# A minibinder against a bacterial SOUL heme-binding protein

Target sequence: MTERQKFDFVKKIPRSKVEIRRYHPCVIADVLVEAPYSQAASLGFRPLVTYISQNNIAMTAPVLQESTDSRSWIISFVMPEGMTLADLPNPQSSKITLRTLAEQLAAALPFTGITTTSKIQEKESELRLALTNESLTPIGTLRIARFDPPWKPGFLRYNEVILDINP

Starting binder, 73 residues: MTFVEALEILISILKKYDKDGSLYRKAKYALKNSGNPALVYEVLHDAYEFARENPDLGKEEFEEFFRELAKIN

The site combined a helical stretch of the target, Ser42 to Ser53, with loops carrying Met59 and Pro149 to Pro153. Binder helix 3 supplied most contacts, while helix 4 packed against target Trp151. All structures were computational predictions, and all outcomes were calculated from their interfaces rather than measured.

## Helices 3 and 4 at the target surface

The first candidate combined Tyr41His, Phe66Met and Ala70Leu in the binder, and predicted binding was greatly reduced from the start. Binder Tyr41 had rested against target Met59, and Phe66 and Ala70 against target Trp151. The variant could not be placed reliably, so disrupted hydrophobic packing was only a plausible explanation.

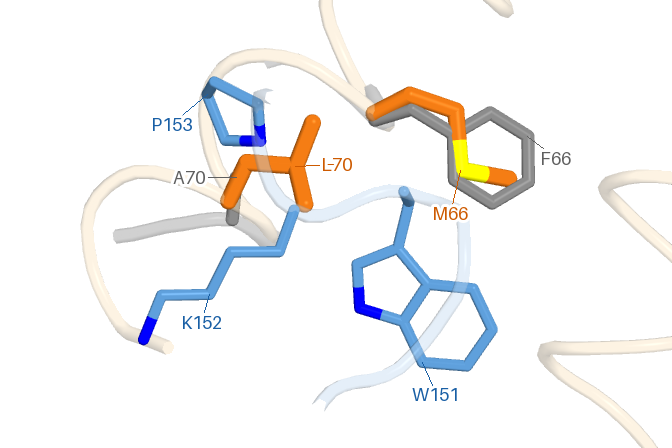
Ala70Leu and Phe66Met overlaid on the earlier pose near target Trp151, Lys152 and Pro153, with old side chains gray, new ones orange and target residues blue. The close-ups each come from a single predicted structure, whose polar contacts are dashed; a bond that most other predictions lack is treated as absent in the text.

Together, Asn36Val, His45Val and Glu49Asn were predicted to be severely damaging. Binder Asn36 had hydrogen-bonded to the backbone of target Ser53, His45 had lain against target Ser42, Phe45 and Pro150, and Glu49 had grazed that serine. Valine offers neither a side-chain hydrogen bond nor a ring's reach, but no dependable pose emerged to show what mattered.

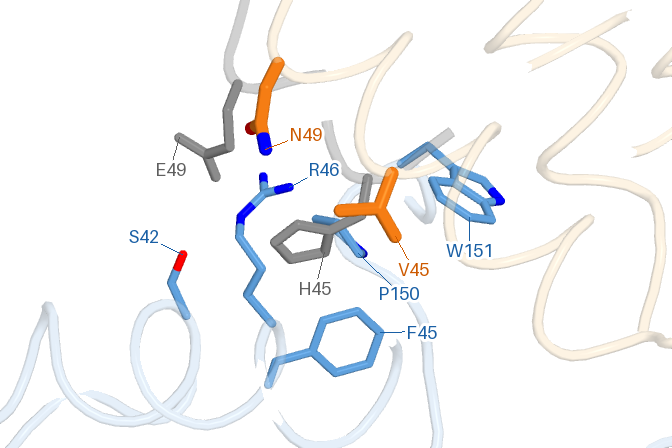
His45Val and Glu49Asn with target Ser42, Phe45, Arg46 and Pro150.

A candidate bearing Leu39Ser, Phe66Val and Leu69Lys was predicted to destabilize the complex greatly. Binder Leu39 had contacted target Ser53, while Phe66 and Leu69 had flanked target Trp151. Shrinking two hydrophobic side chains and charging a third probably removed useful packing, although the new binding geometry was uncertain.

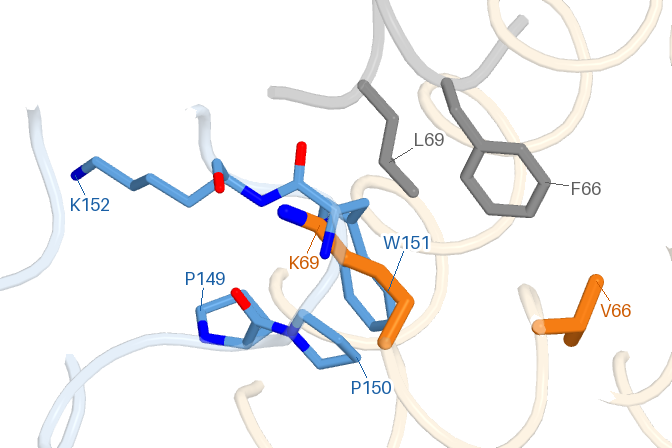
Phe66Val and Leu69Lys overlaid on the earlier pose beside target Pro149 to Lys152.

## The periphery and the contacts around target Ser53

With Leu7Ile and Asp18Glu, predicted binding was essentially unchanged. Binder position 7, in helix 1, and position 18, in a loop, had no persistent target contact before or after these conservative substitutions. The starting design remained the current lead.

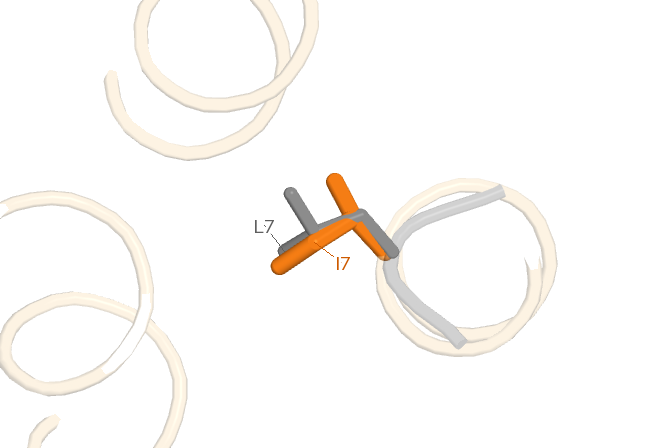
Leu7Ile, with no target residue close enough to draw.

Arg52Lys, in binder helix 3, was predicted to be neutral and was not kept. It preserved the positive charge, and neither side chain consistently engaged the target.

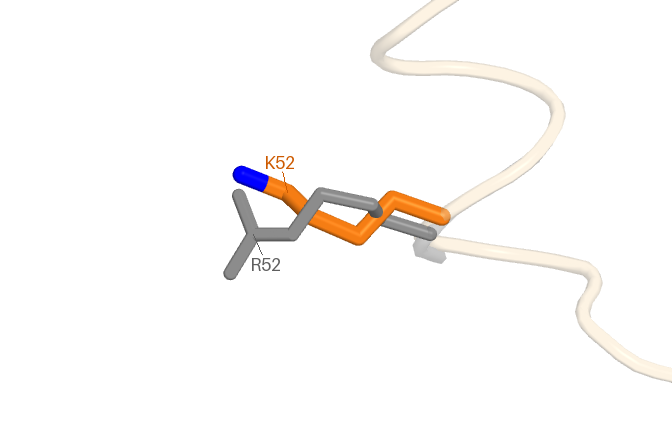
Arg52Lys, with no target residue in drawing range.

The combination of Glu42Val, Asp46Trp and Asn73Asp was predicted to impair binding. At binder position 42, valine retained packing against target Val49 but lost the hydrogen bonds to Thr50 and Ser53. Binder Trp46 gave up the salt bridge to target Arg46 and found no lasting partner. The binder's terminal residue left target Pro149 and merely brushed Met1, while binder Tyr41 picked up Pro149. The lost polar interactions probably outweighed that gain.

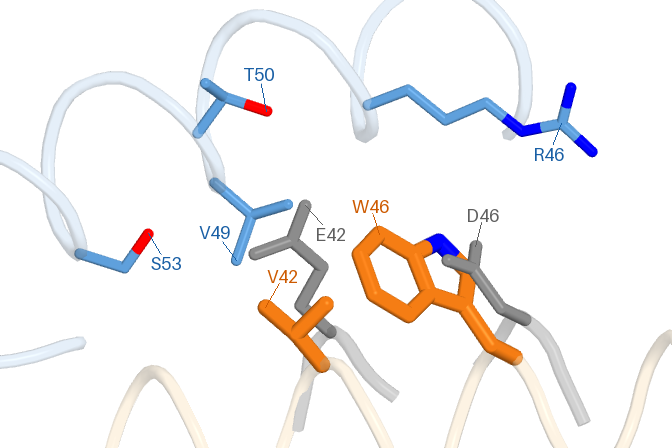
Glu42Val and Asp46Trp opposite target Arg46, Val49, Thr50 and Ser53.

Phe3Trp, Asn36Gln and Ala38Asn were jointly predicted to be deleterious. Binder Asn38 kept alanine's packing against target Ile52 and Ser53 and added a hydrogen bond to the Ile57 backbone. However, the longer binder Gln36 lost the bond to target Ser53, and binder Leu39 lost its packing there too. Position 3 stayed off the interface. The new bond apparently did not compensate.

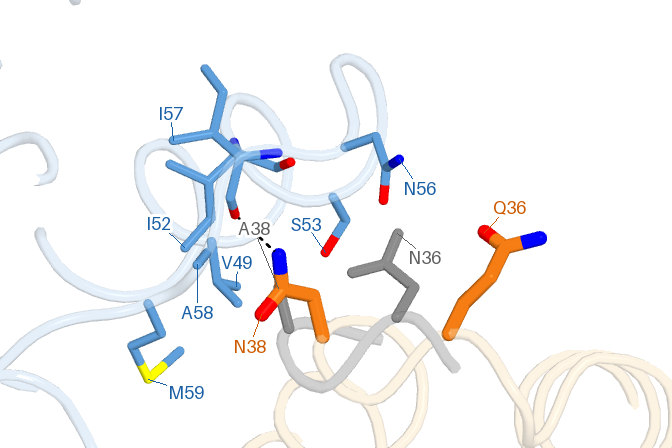
Ala38Asn and Asn36Gln near target Ile52, Ser53, Asn56 and Ile57.

## The approach to helix 3 and its polar face

Ser34Pro, in the binder loop before helix 3, was predicted to improve binding, and this candidate became the current lead. Neither residue held a contact with the target, so contacts did not explain the gain. Proline restricts the backbone and may have steadied the loop carrying Asn36.

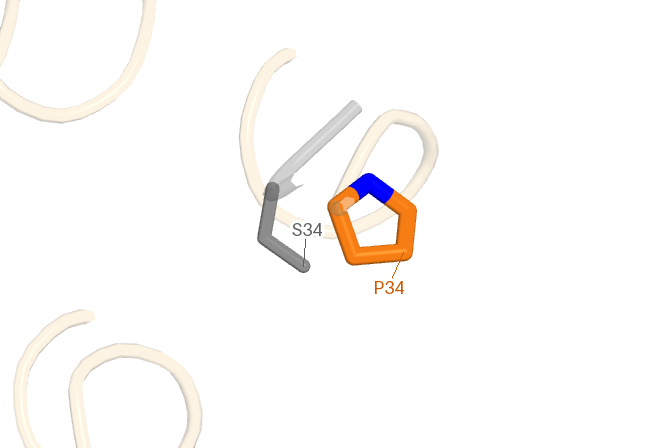
Ser34Pro, with no target residue near enough to show.

On that background, Glu42Gln was predicted to be damaging. Glutamine still met target Val49 and hydrogen-bonded to Thr50 and Ser53. Elsewhere, the salt bridge from binder Asp46 to target Arg46 disappeared, as did a backbone hydrogen bond between binder Asn73 and target Lys152. The cost may therefore have been indirect.

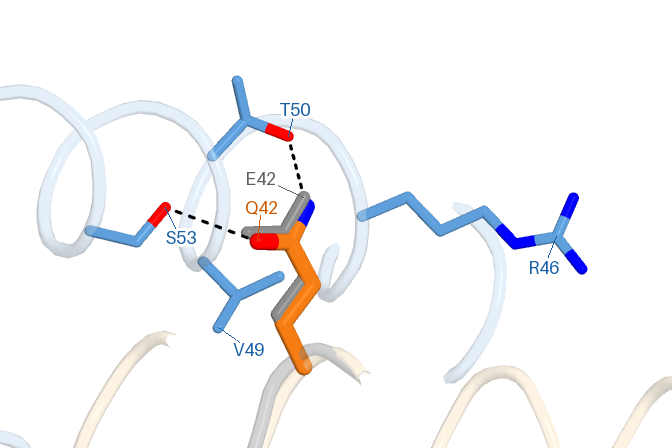
Glu42Gln with target Arg46, Val49, Thr50 and Ser53.

Pairing Phe3Tyr with Pro37Lys was predicted to be advantageous, and both joined Pro34 in the current lead. These binder positions, in helix 1 and at the start of helix 3, lacked stable target contacts in either form. An effect on the binder's own fold was possible, but the contacts offered no explanation and neither substitution was tested alone.

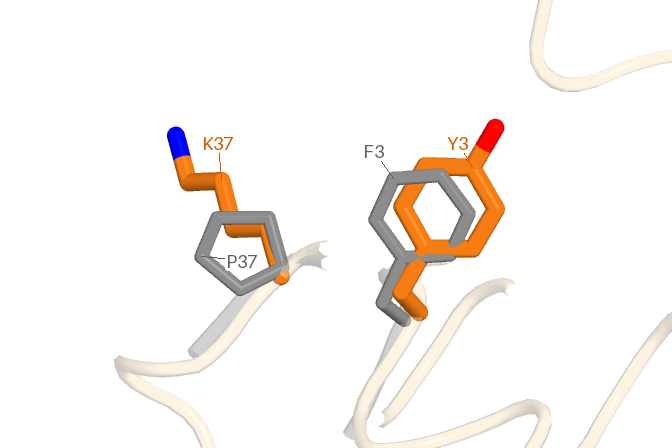
Pro37Lys and Phe3Tyr, with no target residue in drawing range.

When Asn36Val was made alone, predicted binding was sharply reduced. The binder's hydrogen bond to the target Ser53 backbone vanished, leaving valine only glancing contact with Ser53 and Asn56. Since glutamine had also failed to make this bond, the position appeared to need both asparagine's amide and its length.

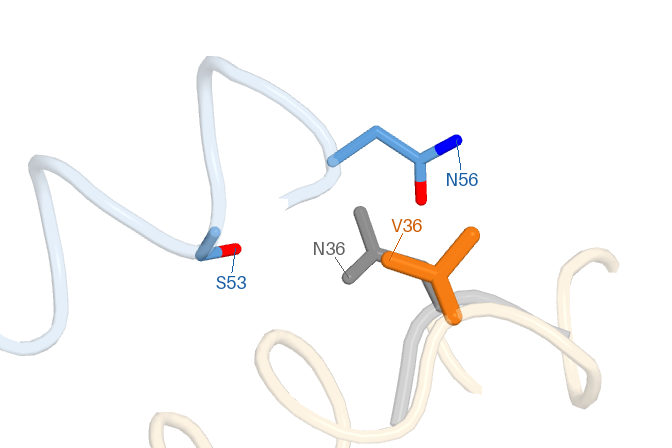
Asn36Val beside target Ser53 and Asn56.

Glu42Leu with Tyr48Phe was predicted to destabilize the complex. Binder Leu42 still packed against target Val49, and binder Phe48 against target Pro150 and Trp151. Missing were the glutamate's hydrogen bonds to target Thr50 and Ser53 and the tyrosine's to the Pro150 backbone. Packing alone seemed insufficient, though the cost could not be divided between the substitutions.

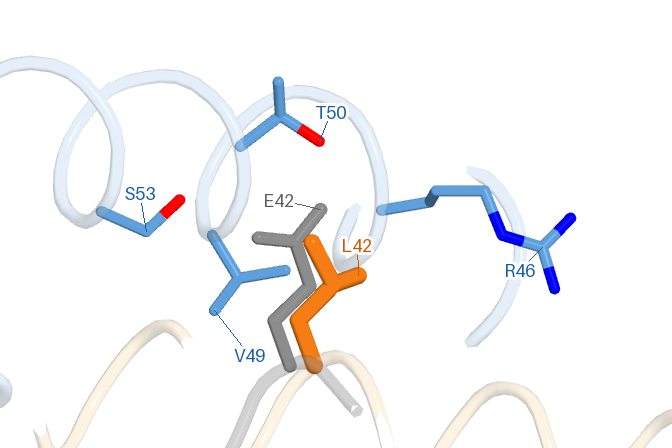
Glu42Leu facing target Val49, Thr50 and Ser53.

## The middle of helix 3 and the binder's tail

The candidate with Leu7Ile, His45Phe and Asn73Gln was predicted to be beneficial and became the current lead. Binder Phe45 kept histidine's contacts with target Phe45 and Pro150 and added Arg46, while binder Tyr41 gained target Pro149. Binder Ile7 stayed away from the target, and residue 73 traded a faint contact with target Lys152 for one with Met1. The larger, less polar ring plausibly suited this largely hydrophobic patch, but its contribution was not isolated.

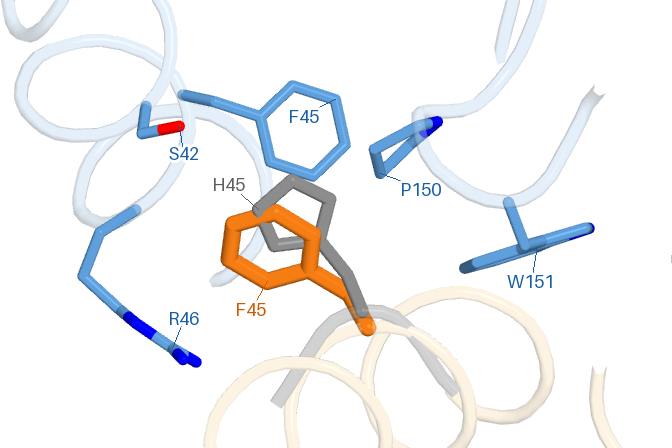
Binder His45Phe among target Ser42, Phe45, Arg46, Pro150 and Trp151.

Ile72Leu, in the binder's tail, was predicted to impair binding and was dropped. Neither isomer maintained contact with the target, which left the result unexplained.

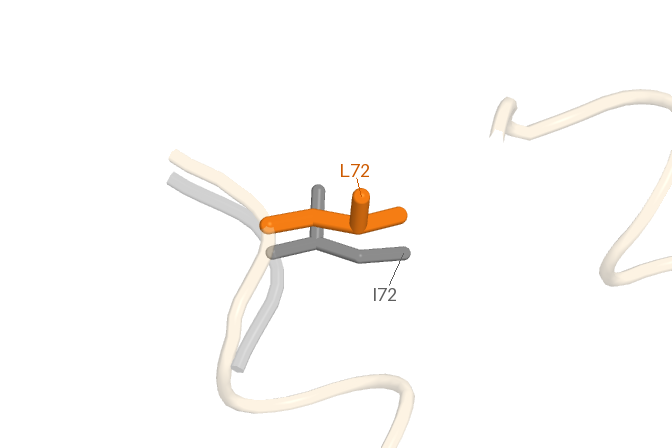
Ile72Leu, with no target residue close enough to show.

After Tyr41Phe, Glu42Lys and Leu44Ile, predicted binding was reduced. Binder residue 41 kept its packing against target Phe45, Met59, Pro149 and Trp151, and residue 44 stayed against Trp151. Binder Lys42 lay against target Val49 and Thr50 without glutamate's hydrogen bonds, and binder Phe45 lost target Arg46. Those losses, perhaps with a new positive charge near that arginine, were the likeliest causes.

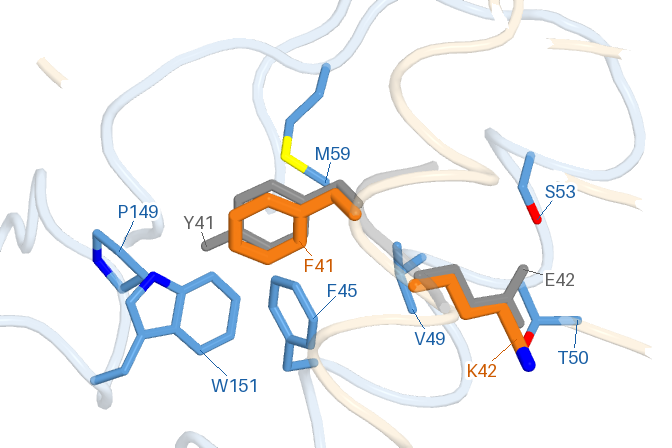
Tyr41Phe and Glu42Lys with target Phe45, Val49, Thr50, Met59 and Trp151.

Glu42Gln, repeated on the current lead, was predicted to be tolerated, with no clear change, and was not adopted. Glutamine lost packing against target Ser53 but preserved the Val49 contact and the hydrogen bonds to Thr50 and Ser53. Binder Phe45 gained target Ser42, and this time no salt bridge was lost. Hydrogen bonding thus seemed more important than charge on this background.

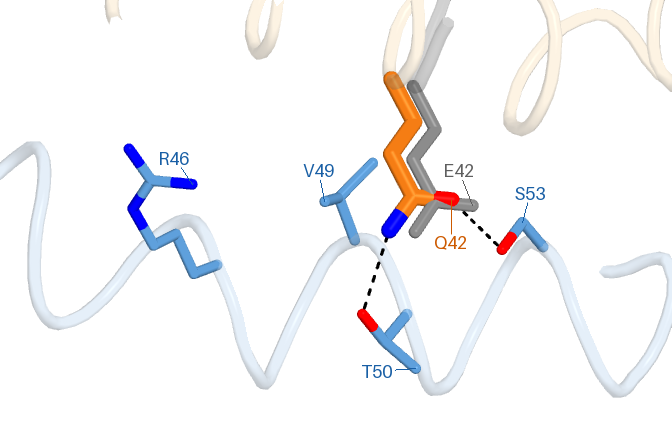
Glu42Gln beside target Arg46, Val49, Thr50 and Ser53.

## The whole interface

The best design overall: MTYVEAIEILISILKKYDKDGSLYRKAKYALKNPGNKALVYEVLFDAYEFARENPDLGKEEFEEFFRELAKIQ

It carried Phe3Tyr, Leu7Ile, Ser34Pro, Pro37Lys, His45Phe and Asn73Gln. Predicted binding was greatly improved over the start, and the interface was modelled with confidence.

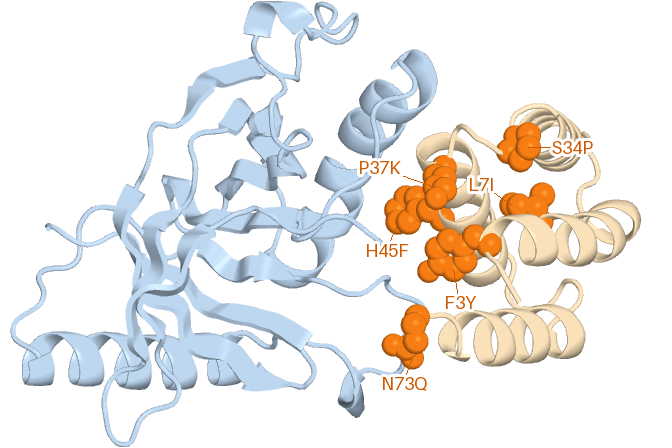
The final complex, with the target pale blue, the binder pale orange and side chains that differ from the start as orange spheres.

Along the target helix, the predictions favored polar partners: binder Asn36 for the target Ser53 backbone, Glu42 for target Thr50 and Ser53, and Asp46 for target Arg46. Asn36 had the clearest individual support, while glutamine could replace Glu42 on only one background. Binder Ala38 and Leu39 added nonpolar packing alongside.

Around target Phe45, Met59 and Pro149 to Trp151, they favored aromatic rings at binder positions 41, 45 and 48, with Tyr48 also bonding to the target backbone. Hydrophobic binder Leu44, Phe66, Leu69 and Ala70 surrounded target Trp151, though the evidence for this whole patch came from combined substitutions. Off the interface, they favored Pro34, Ile72 and the pairing of Tyr3 with Lys37.

The predictions argued against trading hydrogen-bonding side chains for nonpolar ones, and against combinations that put lysine at binder position 42 or shrank or charged the residues around target Trp151.